Mutating a minibinder against ribosomal protein uS17

The target is small ribosomal subunit protein uS17 from Desulfurellales.

Target sequence: MSKLIKEGVVVSDKMDKTIVVEVETLIEHPKFHKYIKRRKKFKVHDEKNEARKGDRVKFIECRPISKDKHFRLLEITEKYVGLGDER

Starting binder sequence: SEEEYERALRLMEEVRELQRRAARLLERLVRRDGEDSEAARRAREKLQRIWRRLRDGLDAAKSYREKAEVFEEAARALRELIEEIERELQ

All structures and binding outcomes here are a computer model's predictions, not measurements.

1. Q: What does A8I+R55Y+Y64F do, with one mutation in each of the binder's three helices? A: The model cannot place the starting binder reliably, so the old residues have no known partners. The variant is predicted to weaken binding. Its placement is also uncertain, and no single mutation can be blamed. The start remains the working design.

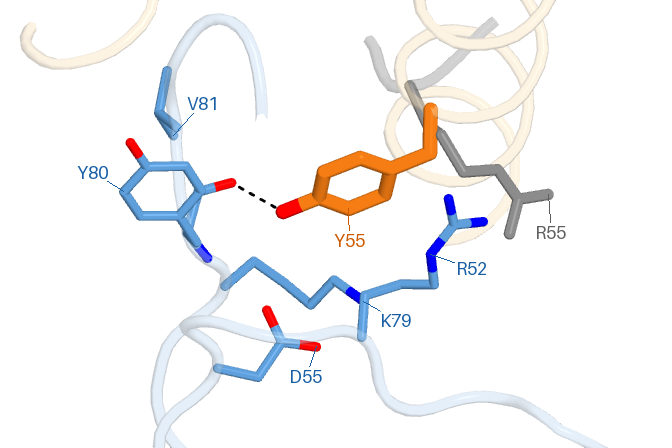
R55Y near target R52, K79 and V81, with the old side chain gray, the new one orange and target residues blue. Here and below, any dashes link polar atoms that lie close in one sampled model; only those that persist from model to model count as bonds in the text.

2. Q: How does A8Y fare, in the first helix? A: Binder A8 has no established contacts, and replacing it with tyrosine is expected to hurt. The large ring gives no reliable docking, so contacts cannot explain the result. Alanine stays.

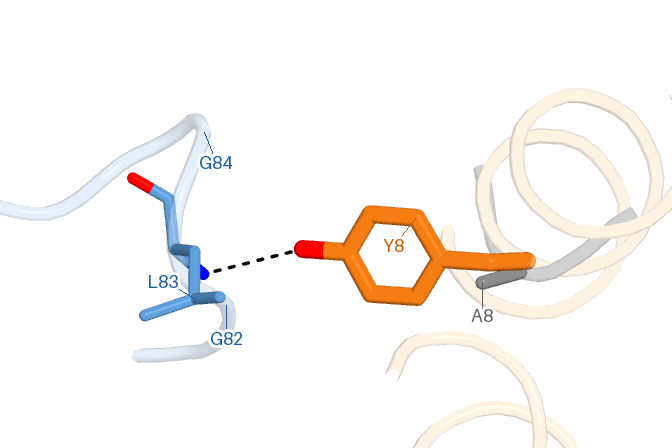
A8Y beside target G82, L83 and G84, with the old binder overlaid on the new pose.

3. Q: What about F71Y, in the third helix? A: What binder F71 touches is unknown at this stage. The variant is less likely to bind, by the model, and is dropped. Its position remains unresolved, though an added hydroxyl could be costly if the ring sits in nonpolar surroundings.

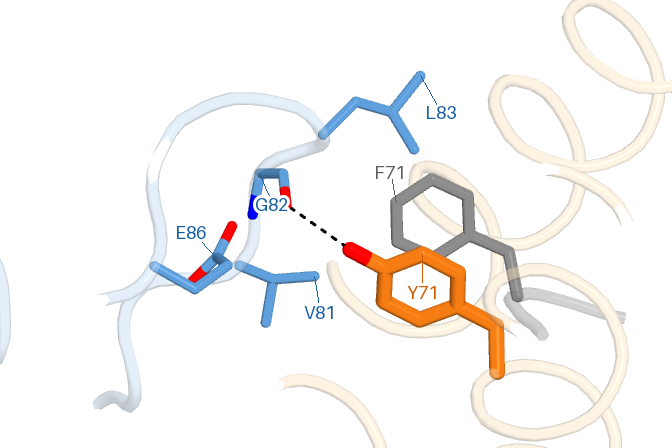
F71Y with target V81, G82, L83 and E86.

4. Q: What happens with Q19M, in the first helix? A: Binder Q19 has no partner that can be trusted yet. The mutation is predicted to weaken binding, so glutamine stays. Methionine gives up the amide's hydrogen bonding, but without a dependable complex that is only a possible reason.

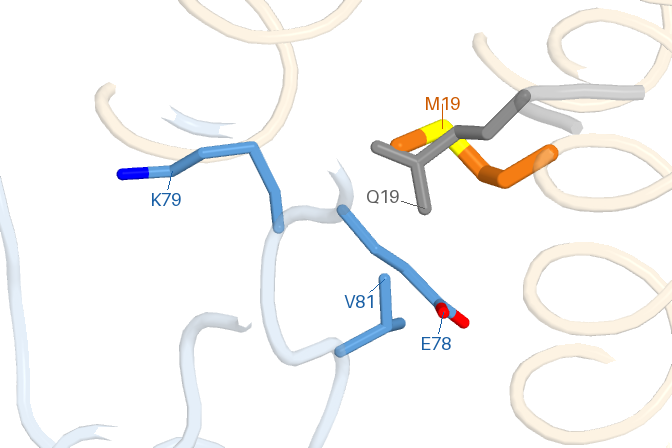
Q19M with target E78, K79 and V81.

5. Q: What does Y5H do near the start of the first helix? A: Binder Y5 likewise has no assigned contacts. Predicted binding is about the same with the smaller, more polar ring. The model still cannot settle on an arrangement, and tyrosine is retained.

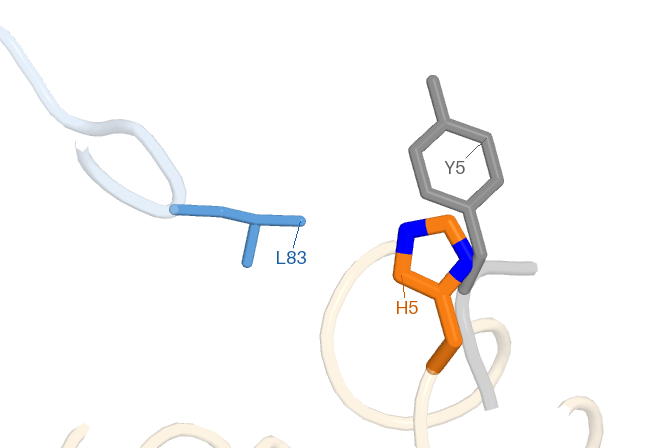
Y5H beside target L83.

6. Q: How does the first helix take A8G+R16K? A: Neither binder residue has a known partner, and the pair is expected to hurt. Docking stays uncertain. Glycine tends to loosen helices and lysine offers fewer hydrogen bonds than arginine, so either might contribute. Neither is kept.

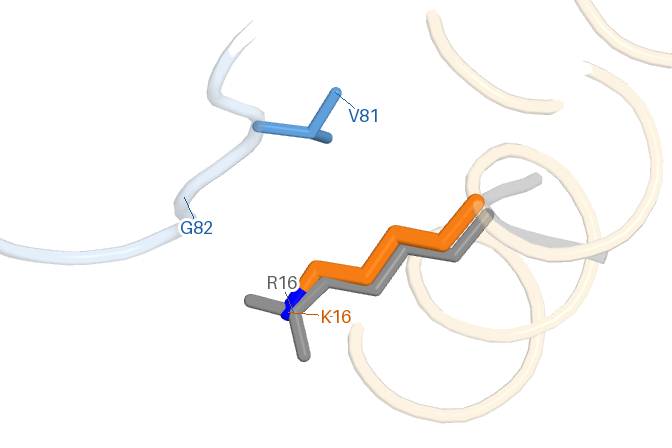
R16K with target V81 and G82.

7. Q: What about the polar substitution A8N? A: The role of binder A8 is still undefined. Binding is predicted to weaken, again without a trustworthy complex, and the variant is discarded. Alanine favors a helix more than any replacement tried here, which may be part of the explanation.

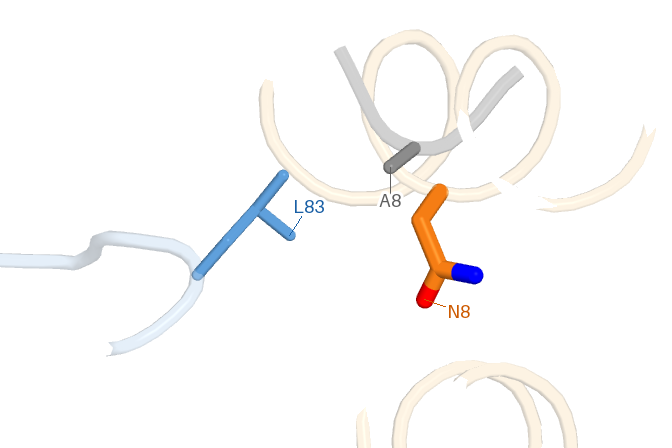
A8N beside target L83.

8. Q: What comes of Y5M+Q19W+R55L, across the first two helices? A: None of these binder residues has defined contacts. The model finds the variant less likely to bind. The more hydrophobic side chains yield no convincing placement, and their effects cannot be separated. The working design is unchanged.

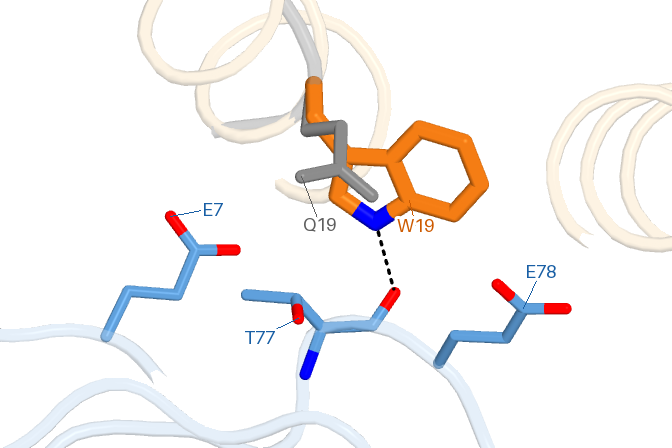
Q19W with target E7, T77 and E78, the old binder superimposed on the new pose.

9. Q: What does E27D+V30Y do, late in the first helix? A: Binder E27 and V30 have no established partners. The pair is predicted to strengthen binding greatly, and a defined interface appears. Binder D27 forms a salt bridge with target K58, while binder Y30 rests against target L74 and hydrogen-bonds to E75. Tyrosine plausibly suits this spot by offering both a nonpolar ring and a polar tip, though this variant cannot divide the credit. It becomes the working design.

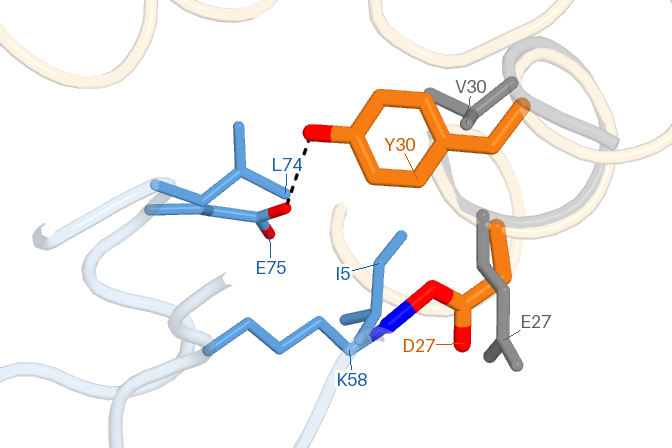
E27D+V30Y with target I5, K58, L74 and E75, the old binder overlaid on the new pose.

10. Q: How does Y30Q+Q48D fare? A: Binder Y30 contacts target L74 and E75, and Q48, in the second helix, grazes target E50, E75 and I76. The pair is expected to hurt badly. Binder Q30 only brushes target E75, and D48 has no lasting partner. The binder moves, its R44 reaching target E75 and I76 while its A8 and L9 leave target L83. Losing the ring and adding negative charge near target glutamates are both plausible causes. The variant is dropped.

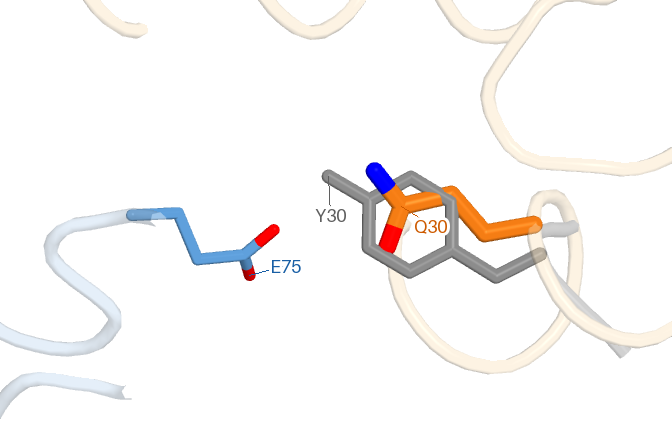
Y30Q beside target E75, with the old binder superimposed on the new pose.

11. Q: What happens with A23S+L26I, in the first helix? A: Binder A23 lies against target T77, and binder L26 against target E75. The variant is predicted to weaken binding. Binder S23 hydrogen-bonds to the backbone of target T77, but I26 loses steady contact, and the binder repositions, pulling its Y30 off target L74 and E75. That loss may outweigh the new bond. Neither mutation is kept.

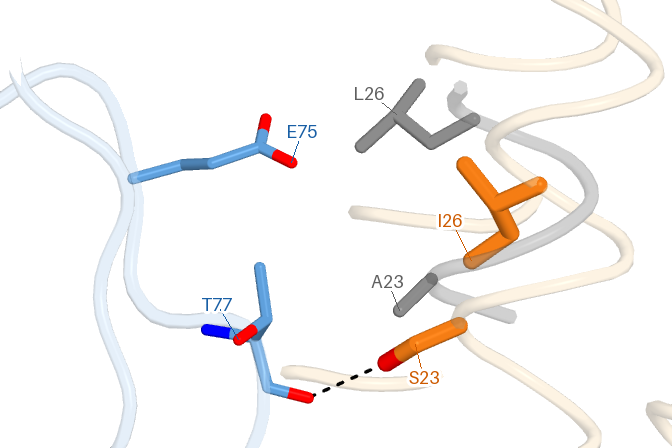
A23S+L26I with target E75 and T77.

12. Q: What about L26M alone? A: Binder L26 leans on target E75. With methionine there, the design is more likely to bind, by the model. Binder M26 touches the same glutamate, and binder A23 loses contact with target T77, so the contacts do not explain the gain. A flexible, unbranched chain may simply fit more easily than leucine or isoleucine. L26M joins the working design.

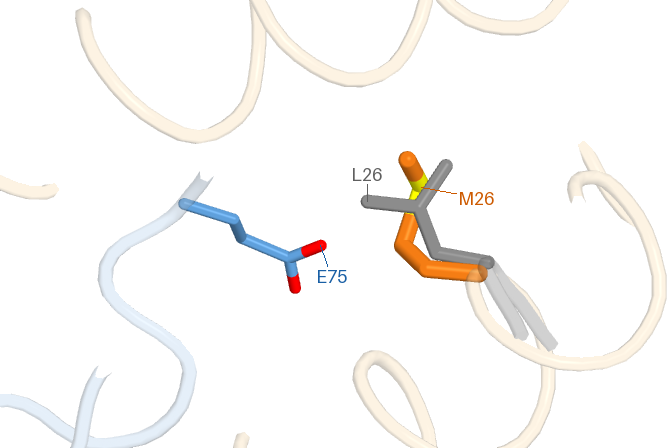
L26M beside target E75.

13. Q: What does M12L+Y30E+R41A do? A: Binder M12 covers target V81, G82 and L83, binder Y30 engages target L74 and E75, and binder R41, in the second helix, has no regular partner. Predicted binding is far weaker. Binder L12 keeps the same neighbors and A41 remains out of contact. Binder E30 forms a salt bridge with target K58, but leaves L74 and brings negative charge close to E75. Tyrosine's removal is the likeliest cause, although it is not tested alone. The working design stands.

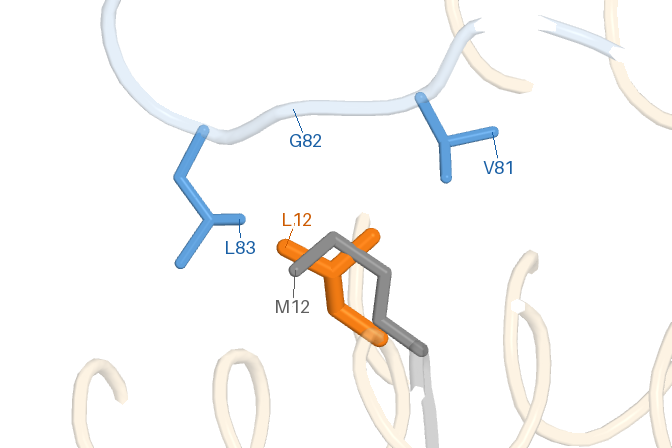
M12L with target V81, G82 and L83.

14. Q: How does L47R fare, in the second helix? A: Binder L47 rests against target E75. The mutation is expected to make little difference. Arginine forms a salt bridge with that glutamate, while binder M26 loses its contact there, so gain and loss may cancel. Leucine stays in the working design.

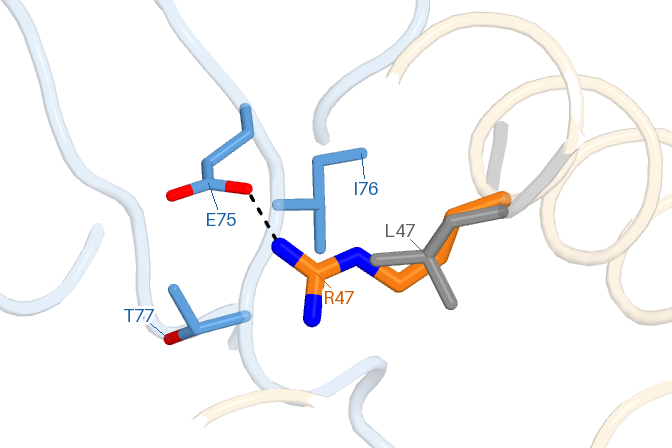
L47R with target E75, I76 and T77.

15. Q: What happens with R52Q, in the second helix? A: Binder R52 lies against target E50 and forms a salt bridge with it. Predicted binding hardly changes. Glutamine makes no persistent contact, suggesting that the bridge adds little, as is common for ion pairs exposed to water. Arginine is retained.

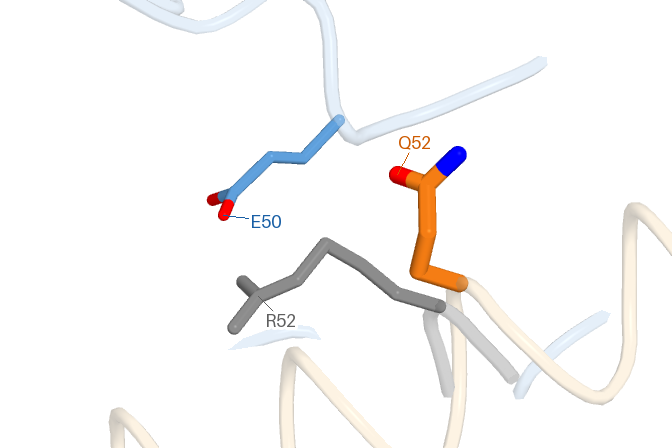
Binder mutation R52Q beside target E50.

16. Q: What does the reversion D27E do? A: Binder D27 pairs with the positive charge of target K58. By the model, the variant is about as likely to bind, although glutamate only skims the lysine. This suggests that V30Y supplies most of the gain in variant 9. The working design keeps aspartate.

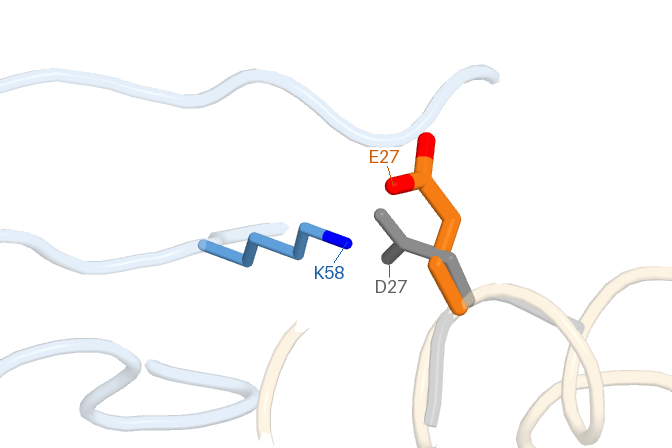
D27E beside target K58.

17. Q: What about W51L, in the second helix? A: Binder W51 lies against target I76 and K79 and hydrogen-bonds to the I76 backbone. The mutation is predicted to strengthen binding. Leucine keeps only the packing against I76, but binder Q48 now bonds to that backbone and touches target E75, and binder R20 reaches target E78. Binder M26 and L47 lose their packing with target E75. The smaller side chain may let the helix settle better along the target strand. W51L is carried forward.

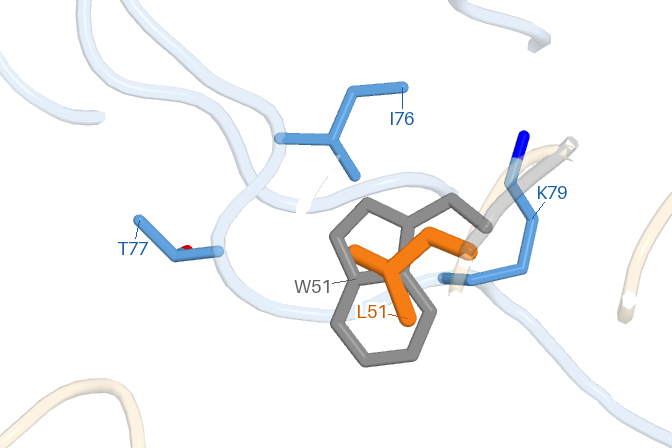
W51L with target I76, T77 and K79.

18. Q: How does A8I fare on its own? A: Binder A8 now sits against target L83. Isoleucine is expected to hurt. It still touches L83, but binder M12 loses target G82 and binder R16 loses its packing with target V81, despite new contacts farther along the helix. A snug site that favors a small, helix-forming residue would fit all the variants at this position. Alanine stays.

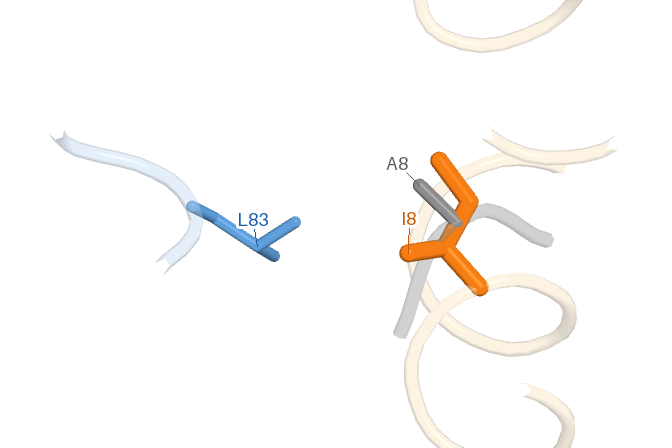
A8I beside target L83.

19. Q: What does E35Y+L47R+L58Q do? A: Binder E35, in the loop after the first helix, contacts target I60 and L74. In the second helix, binder L47 grazes target I76 and binder L58 touches target V81. The combination is expected to help, and becomes the working design. Binder Y35 lies against target I5 and L74 and hydrogen-bonds to E75. Binder R47 forms a salt bridge with target E75 and touches T77. Binder Q58 stays against target V81 and adds hydrogen bonds to the Y80 and G82 backbone. Replacing an acid near target E75 and satisfying backbone groups could both contribute. L47R alone is neutral in an earlier design, but no mutation here can claim the gain by itself.

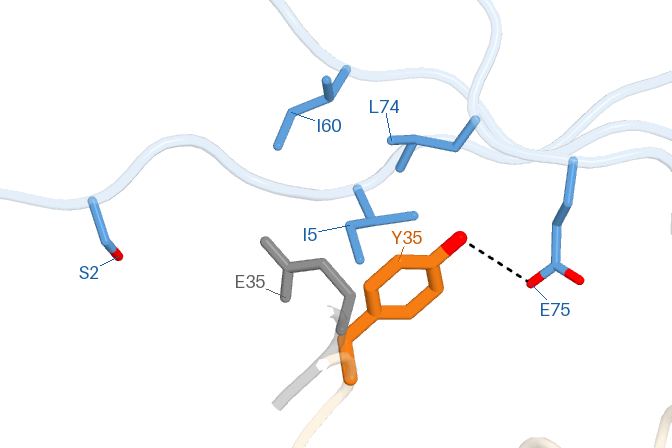
E35Y with target I5, I60, L74 and E75.

Variant 19 is the best design overall. It carries L26M+E27D+V30Y+E35Y+L47R+W51L+L58Q, has a confidently modelled interface, and is predicted to bind far better than the start.

Final binder sequence: SEEEYERALRLMEEVRELQRRAARLMDRLYRRDGYDSEAARRAREKRQRILRRLRDGQDAAKSYREKAEVFEEAARALRELIEEIERELQ

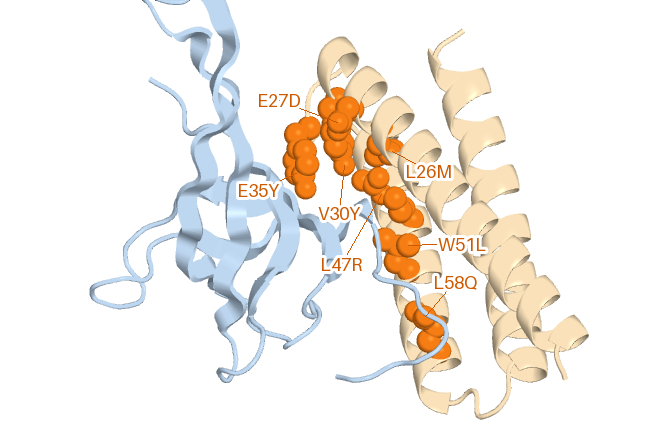
The final complex, with the target pale blue, the binder pale orange and side chains that differ from the start as orange spheres.

The predictions favor a binder that follows the target from L74 to L83. Around target L74 and E75, they favor tyrosine at binder position 30 and, less certainly, 35, offering rings for packing and hydroxyls for the glutamate. Binder R47 complements that charge, though its separate benefit is unproven. Leucine is preferred to tryptophan at binder position 51, against target I76 and T77. Methionine is preferred at 26, despite having no final target contact.

Farther along, target V81 and L83 take a largely nonpolar surface from binder Y5, A8, L9, M12, L54 and F71. Binder R16, Q19, Q48 and Q58 supply hydrogen bonds to the target backbone, so side chains that can donate them appear to suit these positions. The salt bridges from binder D27 and R52 seem dispensable.

The predictions argue against replacing binder A8 or making F71 more polar. Variants that remove binder Y30 or introduce acids near target E75 fare especially poorly in the model, though those changes always come together with others.